# Varying an antibody Fv against the PanD regulatory factor

The target is the PanD regulatory factor of Escherichia coli. The binding site covers several of its beta strands and their neighbouring loops.

Target sequence: MKLTIIRLEKFSDQDRIDLQKIWPEYSPSSLQVDDNHRIYAARFNERLLAAVRVTLSGTEGALDSLRVREVTRRRGVGQYLLEEVLRNNPGVSCWWMADAGVEDRGVMTAFMQALGFTAQQGGWEKC

The binder is an antibody Fv with a heavy chain (HC) and a light chain (LC).

Starting design: VH: EVQLVQSGAEVKKPGESLKISCKGSGYTFFLRYIGWVRQMPGKGLEWMGIIDLKDSDTRYSPSFQGQVTISADKSITTAYLQWSSLKASDTAMYYCARGIILFGIFRVLLWGQGTLVTVSS VL: DIVMTQTPLSSPVTLGQPASISCRSSQSLLNKYGKTGLSWLQQRPGQPPRLLIYEDLPGLSGVPDRFSGSGAGTDFTLKISRVEAEDVGVYYCMQGLQYPFTFGGGTKVEIK

This is the structural model for those sequences.
């Protein structure tokens, strides 16, 4: 089976279960989803393995809550997820990701730099 | 890694001109907004103005309009703050501040170390 | 111009005790995207200001967990749950919603 990146516009019952495992701190029913508040997820074998929240405004985008499930924290899943988010939003010229709640900023910085972001106070910037 | 480095402290007399600088380094992309902030001795922060390094579009806070000139040289990622005729009341610490605009909100992400300007007769 | 009013002007605090700083804007800082144009800055003695909190986001890199921001509309609060010696300095709120950008008058936190 192959890993695919999808935009979640509606949540199936299984999606809600998987999102709860990815984000134990959020209720799936409390997540805002519309044209400017999007959820992208990595799906493998009908299950969501990773997710990220995206907020859009004109040519600007913000990423938050990037999470890869512990059992599948392979090096490529998070990178593929963000690469596809950037590819699927080509009108965005400036991206920001806050470093709020990030466990290991050094590891995340190396990861974000590989994606072309620059570390800044309070987050990572790609403009 | 990323830095804003300002020119050194200045001691001047009233009526003299002055140009101080703020150079950005360590960035892998083109810098946009550099602002200037005044802090008079023992006082708070005052926003003076901002320049977009992309096209040198410049905006001043009303109380600083006509009092200073903000300019830039984007080829060396440097912004300038300039007086044609200094006054004793220009004695202050001057900070440059690099910012970003996201979702209609400006935020300062990085501050320079400051340039102390002393104007006395 | 949007006026930012901070209280108190001075906050002497015993080590390990909480501190609370208030910032009030003359008009709402909530924009059409649902974003609030308020930042908190810390200026330690002899240093430039630094960004401490924006959009009330907790856990920013280089910012201890004891700092938190809250508020909405026109009333905002910065809290330090347990003040440490390194927290001495002046704290500013700043609005970045409407030009000219403006700062609160500052709150000096010091150990008594």
């Amino acid at each position: 089976m192959k890993l695919t990146i999808i935009r979640l516009e509606k949540f199936s019952d299984q999606d809600r279960i998987d999102l709860q495992k990815i984000w134990p701190e959020y209720s799936p029913s409390s997540l805002q989803v519309d044209d400017n508040h999007r959820i992208y997820a990595a799906r493998f074998n009908e299950r969501l393995l990773a997710a990220v929240r995206v907020t859009l405004s004109g040519t600007e985008g913000a990423l938050d809550s990037l999470r890869v499930r512990e059992v599948t924290r392979r090096r490529g899943v998070g990178q593929y997820l963000l690469e596809e988010v950037l590819r699927n939003n080509p009108g965005v010229s400036c991206w920001w990701m806050a470093d709020a709640g990030v466990e290991d900023r050094g590891v995340m910085t190396a990861f974000m730099q590989a994606l072309g972001f620059t570390a800044q106070q309070g987050g990572w910037e790609k403009c | 890694e990323v830095q804003l480095v300002q020119s050194g402290a200045e001691v001047k007399k009233p009526g003299e001109s002055l140009k101080i600088s703020c150079k950005g380094s360590g960035y892998t992309f083109f810098l946009r907004y550099i602002g200037w902030v005044r802090q008079m001795p023992g006082k708070g922060l005052e926003w003076m103005g901002i320049i977009d390094l992309k096209d040198s579009d410049t905006r001043y806070s009303p109380s600083f309009q006509g009092q200073v000139t903000i300019s830039a040289d984007k080829s060396i990622t440097t912004a300038y703050l300039q007086w044609s005729s200094l006054k004793a009341s220009d004695t202050a610490m001057y900070y440059c501040a690099r910012g970003i605009i996201l979702f209609g909100i400006f935020r300062v992400l990085l501050w320079g170390q400051g340039t102390l300007v002393t104007v006395s007769s | 111009d949007i006026v930012m009013t901070q209280t108190p002007l001075s906050s002497p605090v015993t080590l390990g005790q909480p501190a609370s700083i208030s910032c009030r804007s003359s008009q709402s800082l909530l924009n059409k995207y649902g974003k609030t144009g308020l930042s908190w800055l810390q200026q330690r003695p002899g240093q430039p200001p630094r960004l401490l909190i924006y959009e009330d986001l907790p856990g920013l890199s280089g910012v201890p967990d004891r700092f938190s921001g809250s508020g909405a509309g026109t009333d905002f609060t910065l809290k330090i749950s347990r003040v440490e010696a390194e927290d001495v300095g002046v704290y500013y709120c700043m609005q970045g919603l409407q030009y000219p950008f403006t700062f609160g008058g500052g709150t000096k936190v010091e150990i008594k």

Numbering is sequential along each chain. Binder residues carry HC or LC, and all others belong to the target. The site mixes nonpolar residues, including A62, C94 and W96, with acidic E60, D64 and E125 and basic R53. All structures and outcomes here are computed predictions, untested by experiment.

1. The first variant makes HC F29R in CDR-H1, where the phenylalanine rests against T118, E125 and C127. Predicted binding is stronger, and this becomes the best design so far. The arginine keeps contact with C127 and hydrogen-bonds to E125 through its backbone. The pose shifts, bringing HC F30 onto C94, W95 and W96, which may outweigh the loss of the salt bridge between HC R98 and E125.

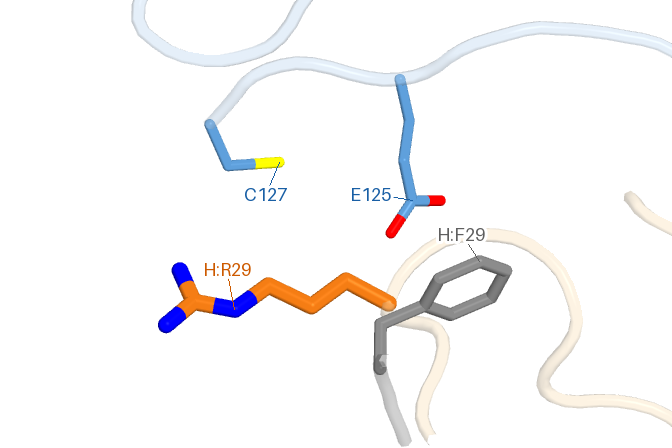
HC F29R near E125 and C127, with the old binder laid onto the new pose, the old side chain gray, the new one orange and target residues blue. In every panel, a dashed line is a polar contact in that particular model; the text follows the consensus of the predictions, so the two can differ.

2. HC R29F restores the phenylalanine in place of the arginine at E125 and C127, while HC L31S replaces a leucine touching Q120. Predicted binding is about the same, and the pair is not kept. The ring meets E60, C94 and C127, while the serine only grazes Q120 and E125. The substitutions could each be neutral or could cancel out.

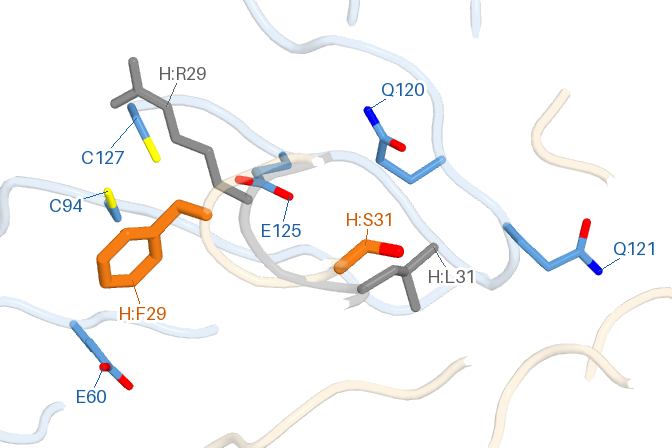
HC R29F and HC L31S with E60, C94, Q120, E125 and C127.

3. LC K35R, in CDR-L1, replaces a lysine that hydrogen-bonds to T55. The variant is predicted to bind better and is carried forward. In a shifted pose, the arginine lies against Y26 and R53 and forms a salt bridge with D64. Its longer reach probably allows that pairing, which appears to offset the like charge of R53.

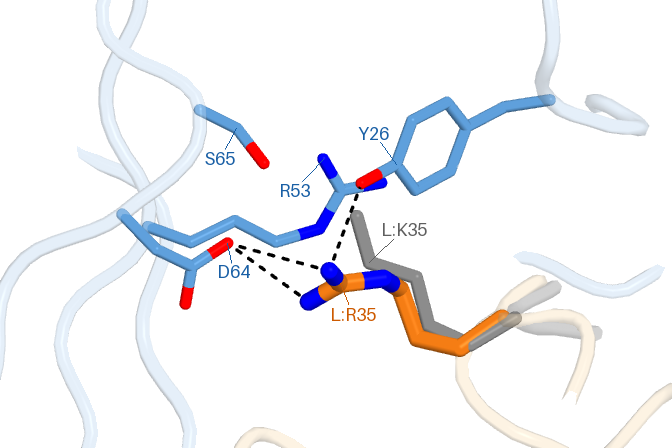
HC K35's counterpart-free view is of LC K35R, with Y26, R53, D64 and S65.

4. HC R29E reverses the charge of the arginine, which now leans on E60. Predicted binding is weaker, so the arginine stays. The pose moves, and the glutamate contacts C127 and makes a backbone hydrogen bond to E125. A negative side chain is plausibly unwelcome near acidic E60 and E125.

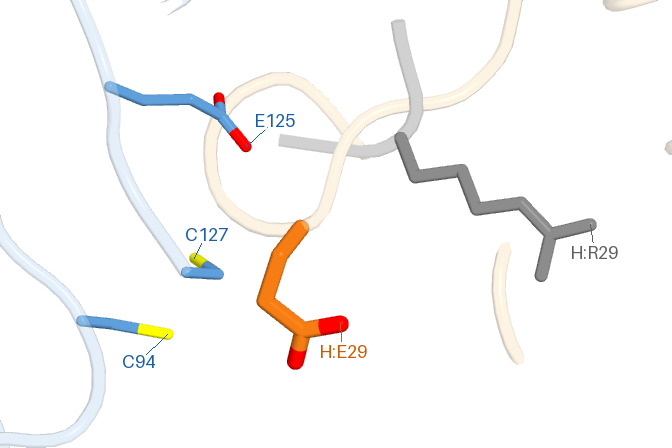
HC R29E with C94, E125 and C127.

5. HC T28S changes a threonine hydrogen-bonded to E125, and HC R29Y replaces the arginine beside E60. Together they are expected to help, and both join the best design so far. The pose shifts again, with the serine keeping its bond to E125. The tyrosine lies against E60, C94 and C127 and hydrogen-bonds to E60, while its backbone and that of HC F30 bond to E125. A ring with a polar tip seems suited to this mixed patch, though neither substitution is tested alone.

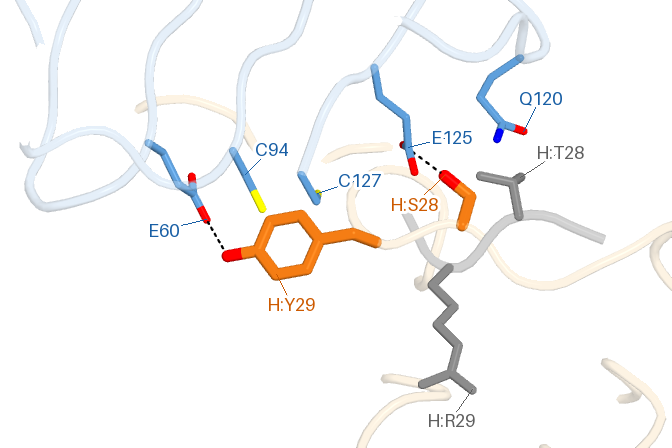
HC T28S and HC R29Y with E60, C94, Q120, E125 and C127.

6. In CDR-H3, HC L102Y enlarges a leucine that sits on W96. The result is a poorer predicted binder and is set aside. The tyrosine touches both W96 and A62, but HC F103 loses L56 and S57, and HC L109 loses W96. The larger ring may displace its neighbours.

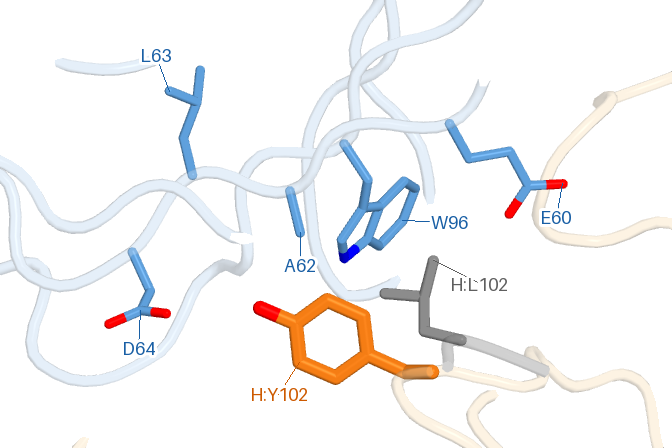
HC L102Y with E60, A62, D64 and W96.

7. HC I100W and HC L109N replace two aliphatic CDR-H3 residues that both contact W96. Predicted binding is far weaker, and neither is kept. The Fv can no longer be placed reliably, so its new contacts are unknown. Crowding by the tryptophan, the polarity of the asparagine, or both could disrupt the nonpolar cluster around W96.

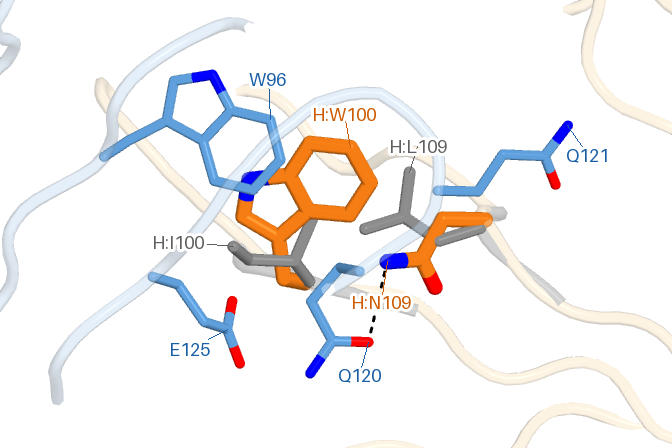
HC I100W and HC L109N with W96, Q120, Q121 and E125.

8. HC F30W enlarges the ring nestled among E60, C94, W95, W96 and E125. Predicted binding is essentially unchanged, so the phenylalanine remains. The tryptophan touches the same residues and adds a hydrogen bond to the W95 backbone, but the backbone bonds from HC positions 29 and 30 to E125 disappear. These changes may balance.

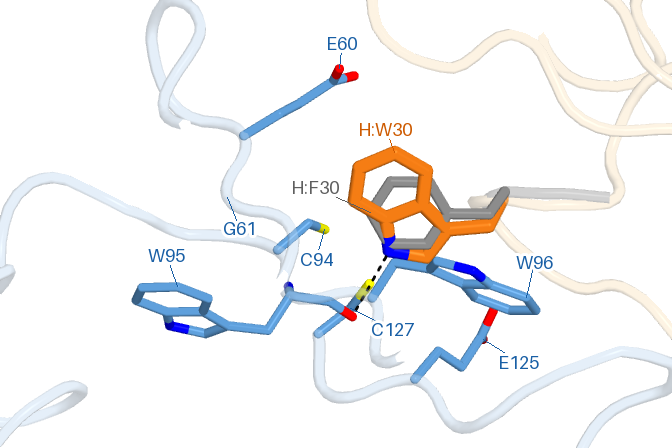
HC F30W with E60, C94, W95, W96 and E125.

9. HC L31S now comes alone, replacing a leucine that touches W96 and Q121. It is expected to hurt greatly and is dropped. No dependable pose emerges. Serine is tolerated in variant 2, where the leucine it replaces touches Q120 instead, so the leucine may matter more once it lies against W96.

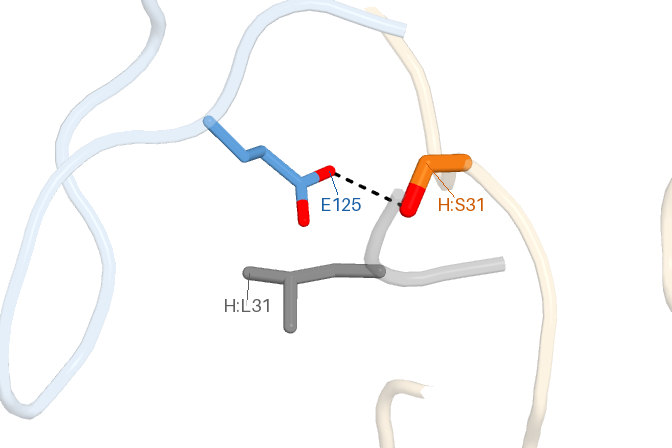
HC L31S with E125.

10. HC F30L puts an aliphatic side chain in place of the ring that spans E60, C94, W95, W96 and E125. This variant is predicted to bind far worse and is not kept. Its placement is uncertain. Since tryptophan is tolerated here, the patch probably needs a broad aromatic surface.

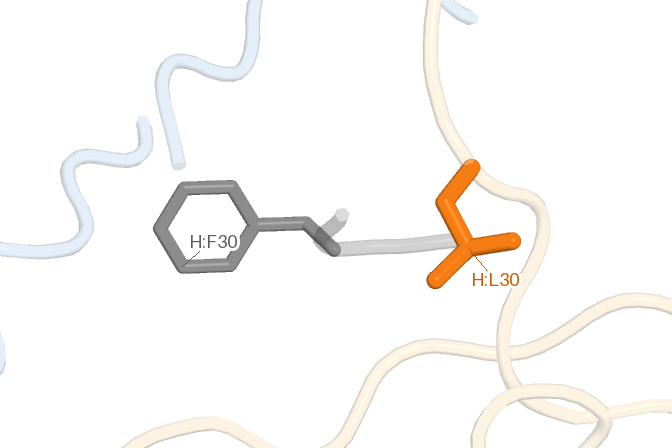
HC F30L, with no target residue close enough to draw.

11. HC Y27N replaces a CDR-H1 tyrosine that only brushes Q120. Predicted binding is much weaker, and the tyrosine stays. There is no trustworthy pose, and so slight a contact does not explain the loss. The ring may support the shape of the loop.

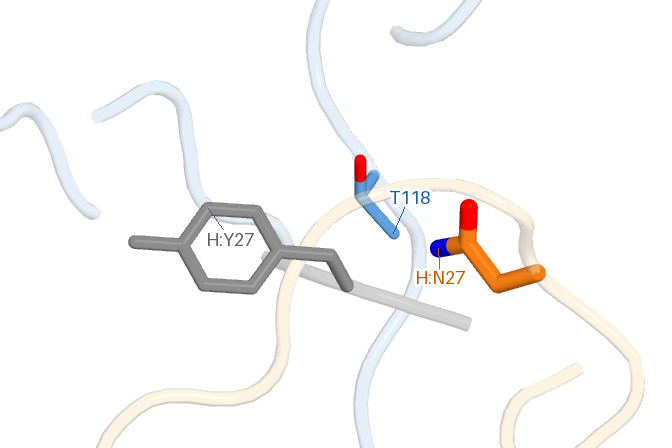
HC Y27N with T118.

12. HC F103Y adds a hydroxyl to a CDR-H3 ring touching T55, L56, S57 and A62, while LC S61N changes a CDR-L2 serine in faint contact with D99. The pair is expected neither to help nor to hurt, and is left out. The tyrosine gives up L56 and S57 and hydrogen-bonds to D64, and the asparagine meets R105. Losses elsewhere, including the contact of HC L109 with W96, may offset the gains.

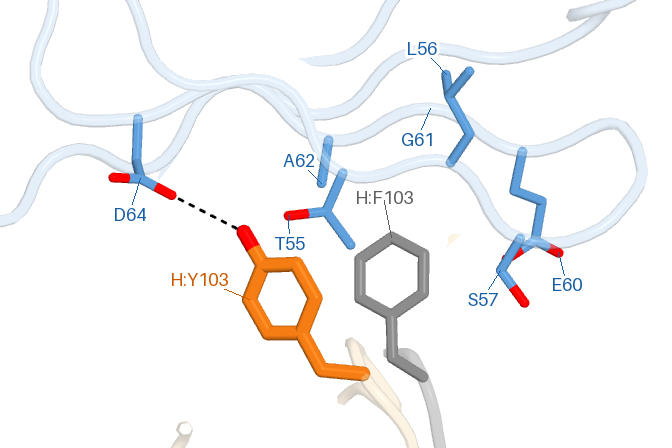
HC F103Y with T55, L56, S57, A62 and D64.

13. HC F106Y alters a CDR-H3 phenylalanine with no consistent target contact. The variant is a far poorer predicted binder and is discarded. It yields no reliable pose, and the contacts offer no explanation. Perhaps the hydroxyl disturbs packing within the Fv.

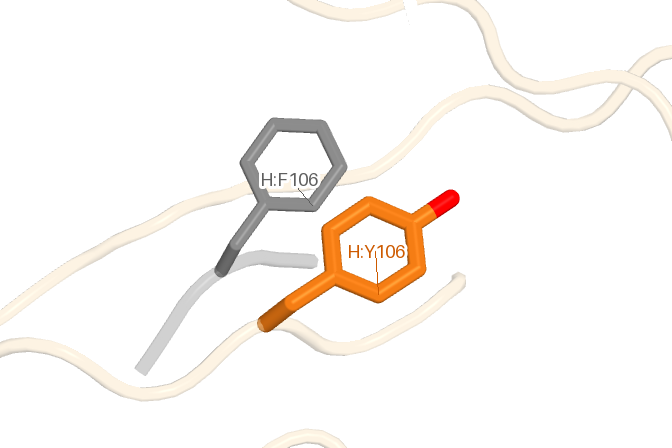
HC F106Y, with no target residue near enough to show.

14. HC F103T swaps the ring on T55, L56, S57 and A62 for a small polar side chain. Predicted binding is stronger, and the substitution is kept. The threonine touches only T55, while HC L102 now reaches A62. Neither aromatic residue does as well here, which suggests that less bulk lets the loop settle against the target.

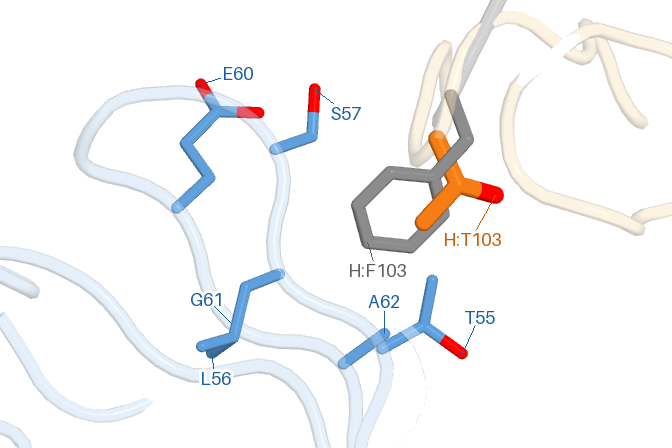
HC F103T with T55, L56, S57 and A62.

Variant 14 is the best design overall. It carries HC T28S, HC F29Y, HC F103T and LC K35R, and is predicted to bind far better than the start.

Final design: VH: EVQLVQSGAEVKKPGESLKISCKGSGYSYFLRYIGWVRQMPGKGLEWMGIIDLKDSDTRYSPSFQGQVTISADKSITTAYLQWSSLKASDTAMYYCARGIILTGIFRVLLWGQGTLVTVSS VL: DIVMTQTPLSSPVTLGQPASISCRSSQSLLNKYGRTGLSWLQQRPGQPPRLLIYEDLPGLSGVPDRFSGSGAGTDFTLKISRVEAEDVGVYYCMQGLQYPFTFGGGTKVEIK

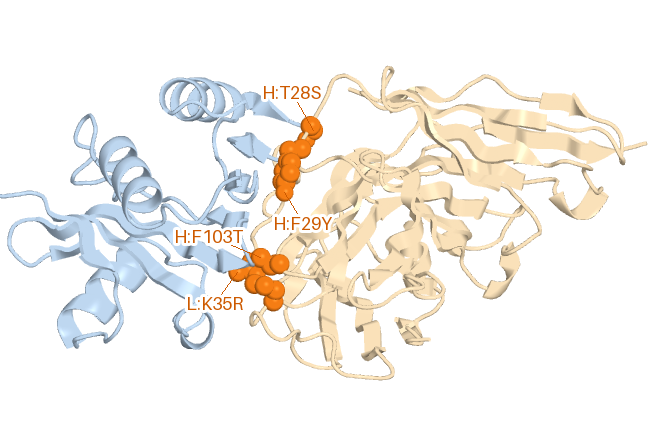
The final complex, with the target pale blue, the binder pale orange and side chains that differ from the start as orange spheres.

The predictions favor a binder that surrounds W96 with nonpolar side chains: an aromatic ring at HC 30, together with HC L31, HC I100, HC L102 and HC L109. Around that core they favor partners for the target's acids, with HC S28 and HC Y29 jointly bonding to E125 and E60, and LC R35 pairing with D64. Threonine is preferred to a ring at HC 103. CDR-L2 completes the modelled interface along D99, A100 and G101.

The predictions argue against an acid at HC 29, leucine at HC 30, tyrosine at HC 102, and serine at HC 31 when that position faces W96. They also favor keeping HC Y27 and HC F106, although these make little or no contact with the target.